Mutating a nanobody against a bacterial adhesin domain-containing protein

The target was a bacterial adhesin domain-containing protein, possibly a single domain of it: MNIVKITNGKLELRKPNGSLIRTIKSSGVINGDINQDGSLILVTTDKGQVELRKESGSLIRTIASTNSTNARFSGQDILVTKTNGKIEVRKESGSLIRTI

The starting nanobody, numbered sequentially along its chain, was: EVQLVESGGGVVQPGGSLRLSCAASGFIFRFSVMYWYRQAAGIERELIASITPSGRTYYVDSVKGRFTISRDNSENTMYLQMNSLRAEDTGLYYCAKQETNQGYGSGYSYNPKLVWGQGTLVTVSS

Predicted complex (target, then binder):
Amino acid sequence: MNIVKITNGKLELRKPNGSLIRTIKSSGVINGDINQDGSLILVTTDKGQVELRKESGSLIRTIASTNSTNARFSGQDILVTKTNGKIEVRKESGSLIRTI
Amino acid sequence: EVQLVESGGGVVQPGGSLRLSCAASGFIFRFSVMYWYRQAAGIERELIASITPSGRTYYVDSVKGRFTISRDNSENTMYLQMNSLRAEDTGLYYCAKQETNQGYGSGYSYNPKLVWGQGTLVTVSS
Repeated sequence: MNIVKITNGKLELRKPNGSLIRTIKSSGVINGDINQDGSLILVTTDKGQVELRKESGSLIRTIASTNSTNARFSGQDILVTKTNGKIEVRKESGSLIRTI
Repeated sequence: EVQLVESGGGVVQPGGSLRLSCAASGFIFRFSVMYWYRQAAGIERELIASITPSGRTYYVDSVKGRFTISRDNSENTMYLQMNSLRAEDTGLYYCAKQETNQGYGSGYSYNPKLVWGQGTLVTVSS
């Protein structure tokens, strides 16, 4: 199973043995996640954005445009942590389900 | 090893001011979202302010206009300027950072793990 790693603000897709597959985003990355089958990647930027990307690095959509500090996959949903400490539960489409 | 060391706490009269510092080491400070929490006796820690790598800030309503969070990335230090202090501001003040999320997702999780300092005590009393 592939993993993501952050090096100096860069989000990298790597094999379990550590070998680089590709750079997903070259700068401004503060957090990253990859789903269970390795097909989708979340990128949280230093500007508060959350991007949903394919493993190829192609942008699918922006899940959150401001004030985000982290994002994680949770089953079929995305948990987005906000600057005020609250968590938005969102669909992959970006639609807000609830705030907790 | 990540370390966060708070300083600047003390005893102050109502209406007074204090400046707290959080010296950070063991991680890339300029890429981290940083937080101030406080804990009054018998109460859970509460988030009072946060600051992003780009300098965007958040404040809880009870401190807006009185407290200012800031960061100096060249000194790996975060600050909290506290003005117009009230008795209700008494408590233990912690700096914190969110652990960097990477690797692969493990499924359902409510809160990101935080790394905490040891805290600095602020007492506001007449």

All structures and binding outcomes here were predicted by assessing computer models of the interface, and none was measured.

We begin with P53K in the binder's CDR2, which made predicted binding weaker. The proline had rested against target D46, whereas the lysine variant could not be placed reliably. Lysine beside aspartate sounds attractive, but proline's rigid ring may have mattered more for shaping the loop. The starting design remained the baseline.

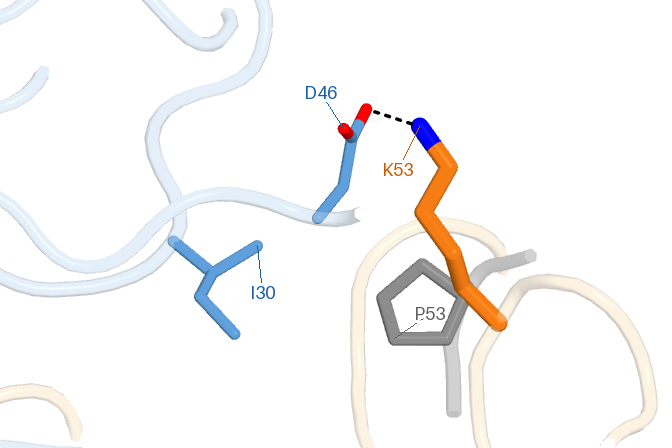
P53K is shown with the old side chain in gray, the new one in orange, and target I30 and D46 in blue. The close-ups each come from a single predicted structure, whose polar contacts are dashed; only those that persist from model to model count as bonds in the text.

The next step, Q102G in CDR3, also reduced predicted binding. The glutamine had lain against target K5 and I6, with a hydrogen bond to the I6 backbone and another from its own backbone to that of target G32. Glycine gave no trustworthy pose, perhaps because it removed the side chain and loosened the loop.

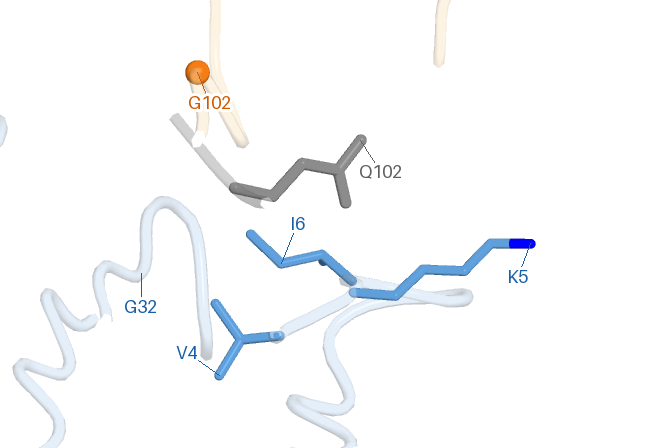
Q102G is laid onto the earlier design's pose, beside target V4, K5, I6 and G32.

With F31L in CDR1, the modelled interaction got stronger. Phenylalanine had packed against target N8 and G9, while leucine only grazed these and target V29, I30 and D46. Meanwhile, binder I28 came to rest on N8, so the smaller side chain may have let the loop settle better. This became the baseline.

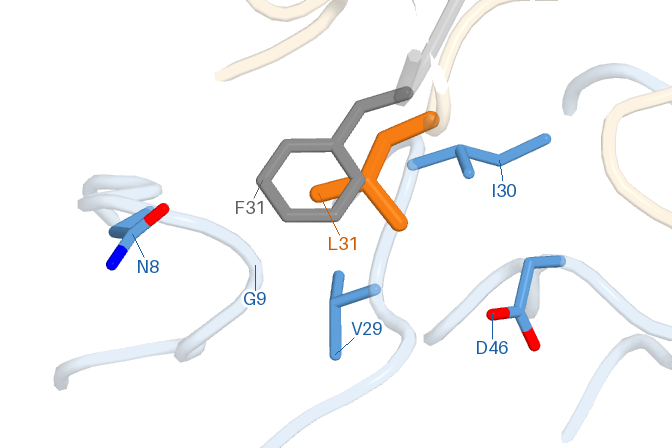
F31L is shown with target N8, G9, V29, I30 and D46.

Back in CDR3, Q102E weakened predicted binding. Glutamate kept both the packing and the hydrogen bond at target I6, but no longer leaned on target K5, despite their opposite charges. Elsewhere, the backbone of binder Y110 gained a hydrogen bond to target R72, and that of binder G105 lost one to target D33. The charge may have shifted the loop unfavorably.

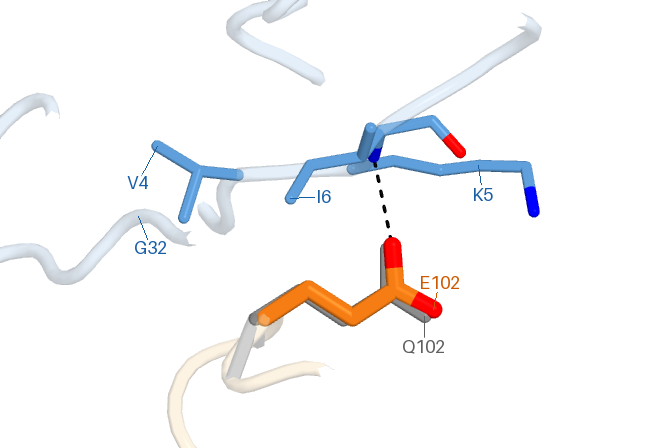
Q102E is shown with target V4, K5, I6 and G32.

Pairing N101V with G105A in CDR3 left predicted binding much weaker. N101 had hydrogen-bonded to target N31 and G32, using backbone and side chain, and G105 had bonded to target D33. The variant had no dependable pose. Valine lacks a polar side chain and alanine restricts the backbone, so either could have been responsible.

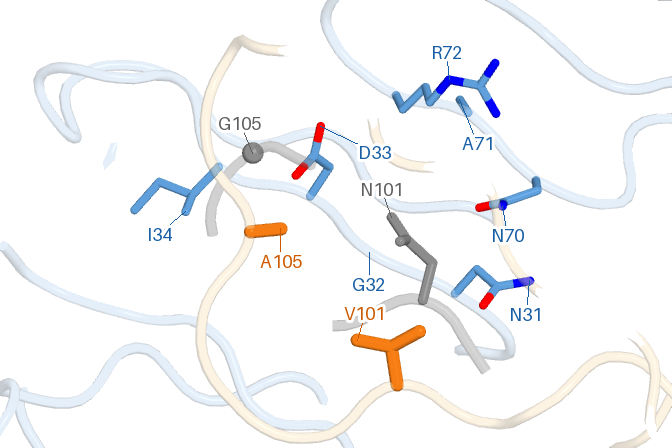
N101V and G105A are shown with target N31 to I34 and N70 to R72.

Q102L reduced predicted binding sharply. Where glutamine had met target K5 and I6, leucine's contacts could not be established. It has similar bulk but cannot make a side-chain hydrogen bond, which suggests that filling the space was not enough.

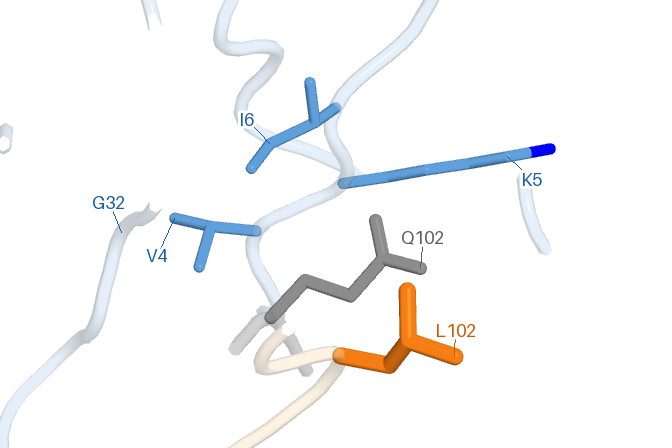
Q102L is shown beside target V4, K5, I6 and G32.

When V33L in CDR1 was combined with R56Q in CDR2, the modelled interaction got far weaker. The valine had sat against target T69, and the arginine had hydrogen-bonded to target N67. Leucine may have crowded T69, but with two mutations and an uncertain pose, we cannot assign the loss.

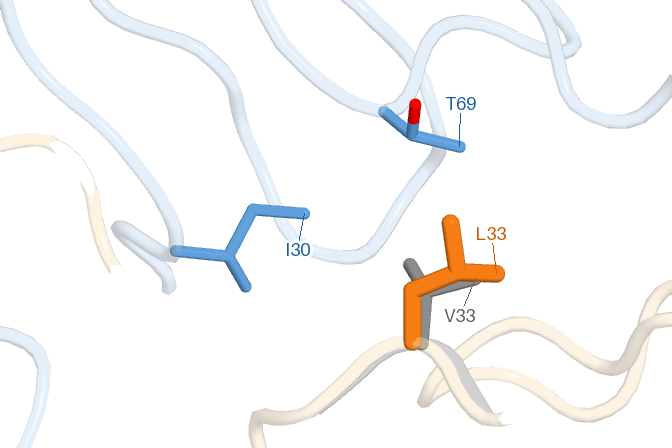
V33L is shown with target I30 and T69.

Predicted binding was also much weaker after L31V in CDR1. Leucine had only brushed the target around G9 and V29, and valine yielded no reliable placement. Such light contacts do not explain so large an effect.

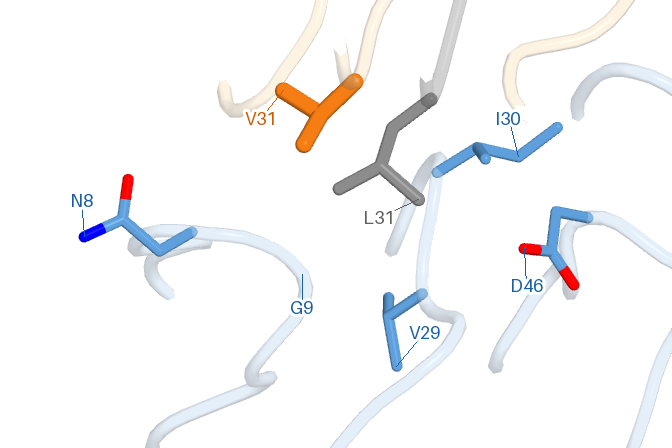
L31V is shown with target N8, G9, V29, I30 and D46.

The following step joined N101S and Q102Y in CDR3, and predicted binding was greatly reduced. The original pair had engaged target N31, G32, K5 and I6, while the new pair left the pose unresolved. Serine may have been too short or tyrosine too bulky. The baseline still carried only F31L.

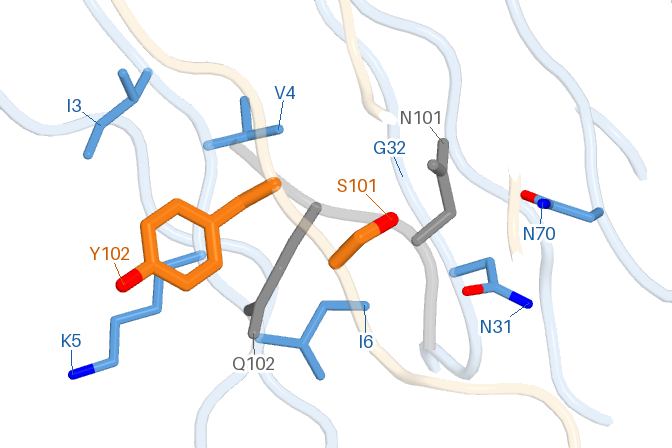
N101S and Q102Y are shown with target I3 to I6, N31, G32 and N70.

In CDR2, S50L made the modelled interaction much weaker. The serine hydroxyl had bonded to the backbone of target T83, and with leucine no convincing arrangement emerged. A larger, nonpolar side chain probably suited that backbone group poorly.

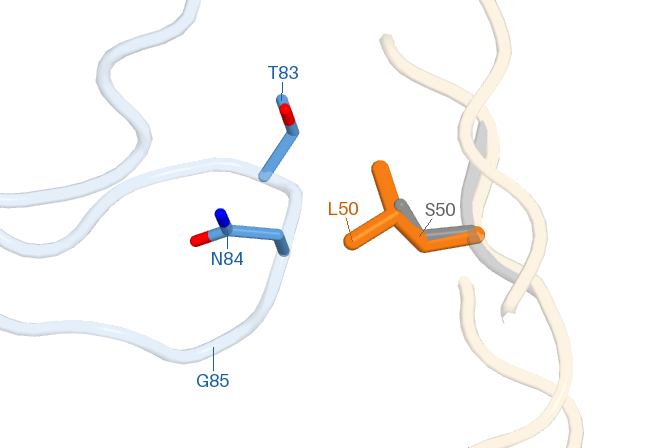
S50L is laid onto the earlier design's pose, beside target T83, N84 and G85.

Together, S54R and R56S in CDR2 improved predicted binding. S54 had hardly reached target D46 and K47. Arginine lay against both and formed a salt bridge with D46, although it also approached the positive charge of K47. S56 kept only a faint contact with target N67 in place of a hydrogen bond, and binder G105 lost its bond to target D33. The salt bridge plausibly outweighed these costs, though neither mutation was tested alone. Both entered the baseline.

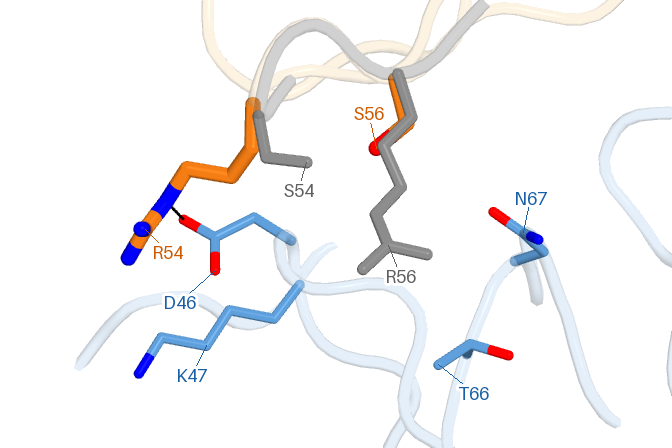
S54R and R56S are shown with target D46, K47, T66 and N67.

R54Q in CDR2 with Q98T in CDR3 left predicted binding far weaker. Q54 still lay against target D46 and K47, but without the salt bridge. Q98 had hydrogen-bonded to target N31 and packed against target N70, and the shorter threonine scarcely reached either. Binder Y35 gained a bond to target T69, but binder N101 lost its backbone pairing with target G32, and binder Q102 let go of target I6. The damage could have come from either loop.

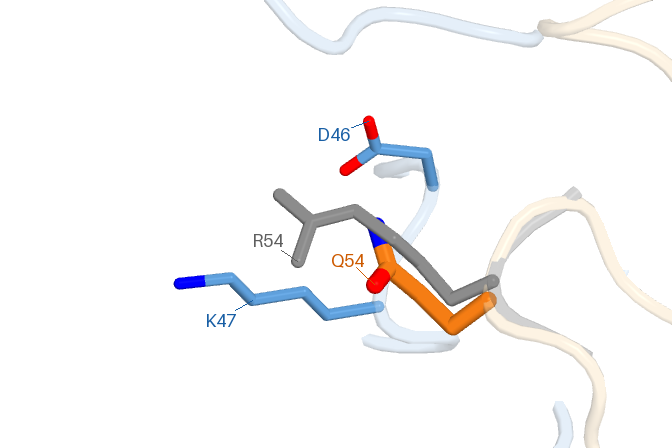
R54Q is shown with target D46 and K47.

On its own, R54D reduced predicted binding. Arginine's packing and salt bridge gave way to marginal contact with target D46 and K47. Aspartate might have paired with K47, but it is short and shares the charge of D46. This single mutation suggests that reach, positive charge or both mattered here.

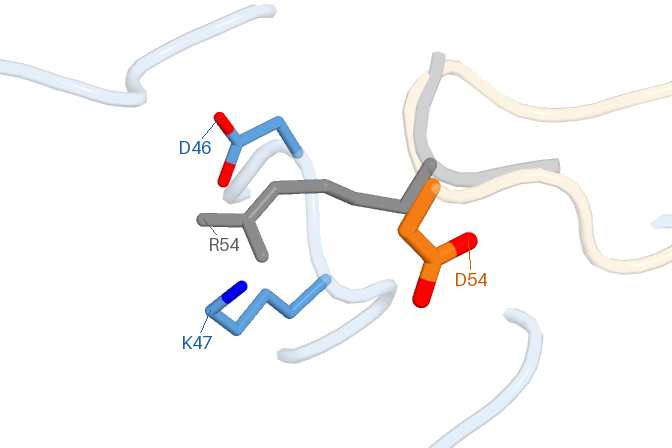
R54D is shown beside target D46 and K47.

The modelled interaction got much weaker with R54Y in CDR2 plus S109N in CDR3. Tyrosine preserved the packing against target D46 and K47, but not the salt bridge. The backbone of S109 had hydrogen-bonded to target R72, which N109 merely skimmed. Each mutation thus cost a polar interaction, and both may have contributed.

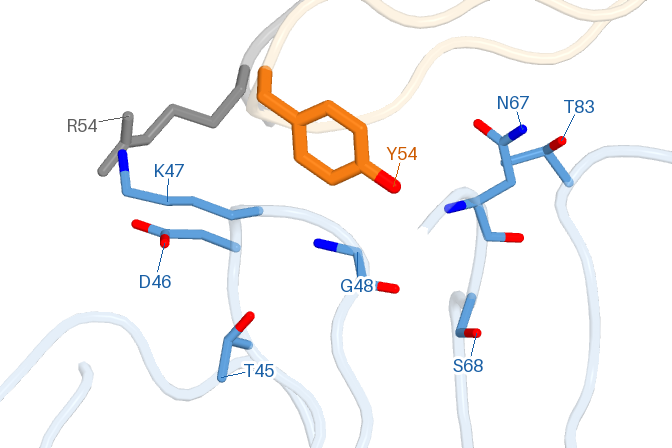
R54Y is shown with target T45 to G48, N67, S68 and T83.

Then came S56N in CDR2 with T100H in CDR3, and predicted binding was stronger. N56, like serine, made little contact with target N67. T100 had only skirted target I6, I30 and N31, whereas the histidine ring settled against I6. The backbone of binder E99 gained a hydrogen bond to target N31, and binder N101 gained bonds to target N31 and N70. In exchange, N101 lost its packing with N31 and its backbone pairing with target G32, and binder Q102 lost its bond to I6. These changes point toward histidine, though the pair does not isolate it. Both mutations joined the baseline.

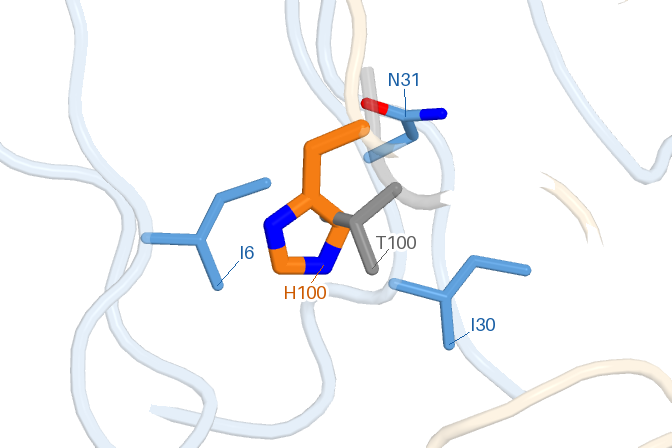
T100H is shown with target I6, I30 and N31.

Tried on this baseline, L31V again reduced predicted binding greatly. Valine kept light contacts with target G9, V29 and I30 but lost those with target N8 and D46, while binder Q98 gained a bond to the backbone of target T69. These small changes explain little, though valine's branching near the backbone may have disturbed CDR1.

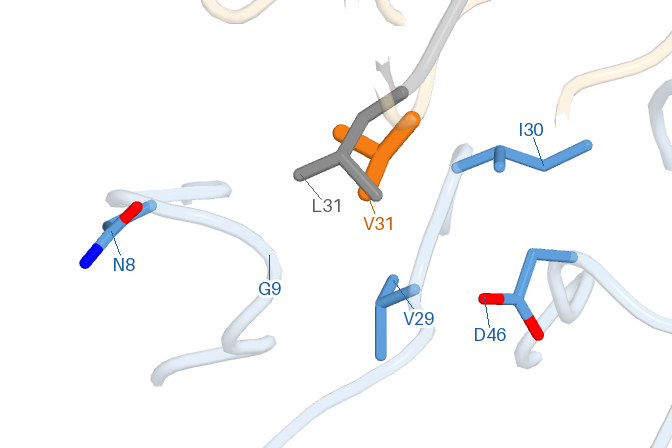
L31V is shown among target N8, G9, V29, I30 and D46.

Combining H100S and Y104T in CDR3 made predicted binding much weaker. Histidine's packing against target I6 dwindled to glancing contacts with target I6, I30 and N31. Tyrosine had rested on target N35 and Q36, whereas threonine just reached target D33 and I34. Binder R30 and Q102 gained hydrogen bonds to target N8 and I6, respectively, but binder E99 and N101 lost bonds to target N31, as did binder S109 to target R72. Removing both rings may have left the loop poorly supported, and the baseline stayed as it was.

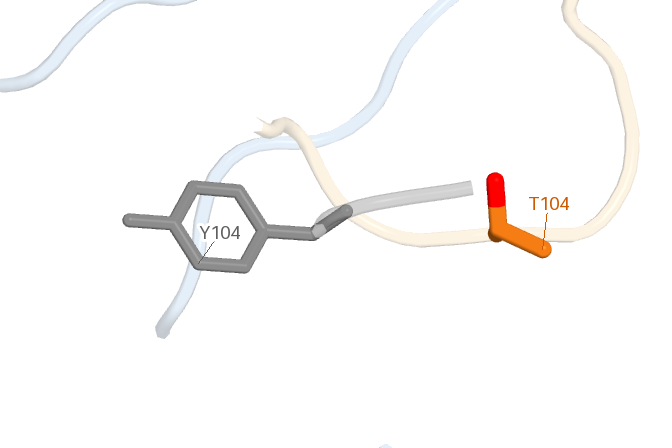
Y104T is shown with the old binder laid onto the new pose and no target residue near enough to draw.

The best design overall carried F31L, S54R, R56N and T100H relative to the start. Its predicted binding was far stronger, and its interface was modelled with confidence. Its sequence was: EVQLVESGGGVVQPGGSLRLSCAASGFIFRLSVMYWYRQAAGIERELIASITPRGNTYYVDSVKGRFTISRDNSENTMYLQMNSLRAEDTGLYYCAKQEHNQGYGSGYSYNPKLVWGQGTLVTVSS

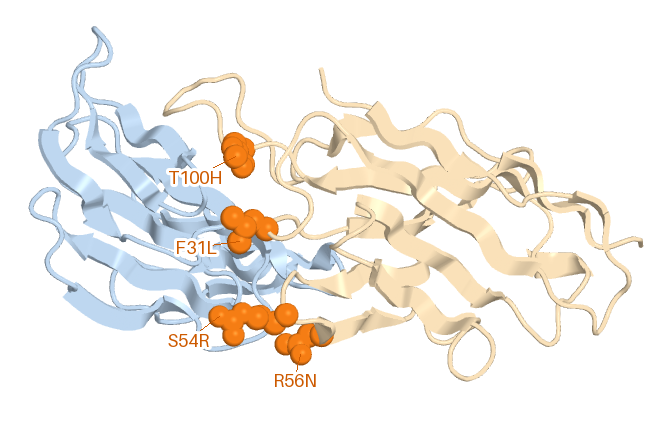
The whole final complex is shown with the target in pale blue, the binder in pale orange, and side chains that differ from the start as orange spheres.

So what did this target want from a binder? The predictions favored a polar CDR3 along the target's strands, with the amides of Q98 and N101 bonding to the patch formed by target N31, G32 and T69 to A71. Around them they favored rings: binder H100 against target I6, Y104 against target N35 and Q36, Y110 against target L79 and I100, and P112 against target T81, although Y110 and P112 were never varied. Glutamine did best at binder position 102, even though its contacts later faded.

In CDR2, the predictions favored a small hydroxyl at 50 for the backbone of target T83, with proline at 53 and a long, positive side chain at 54 for target D46. Position 56 could do without its hydrogen bond. Binder Y58 and framework L47, both unchanged, covered target N84. In CDR1, leucine was preferred at 31, with I28 against target N8 and valine retained at 33 against target T69.

The predictions argued against leucine at binder position 50, lysine at 53, aspartate at 54 and valine at 31. Less certainly, because those mutations came in pairs, they also argued against giving up the amides at 98 and 101 or the rings at 100 and 104.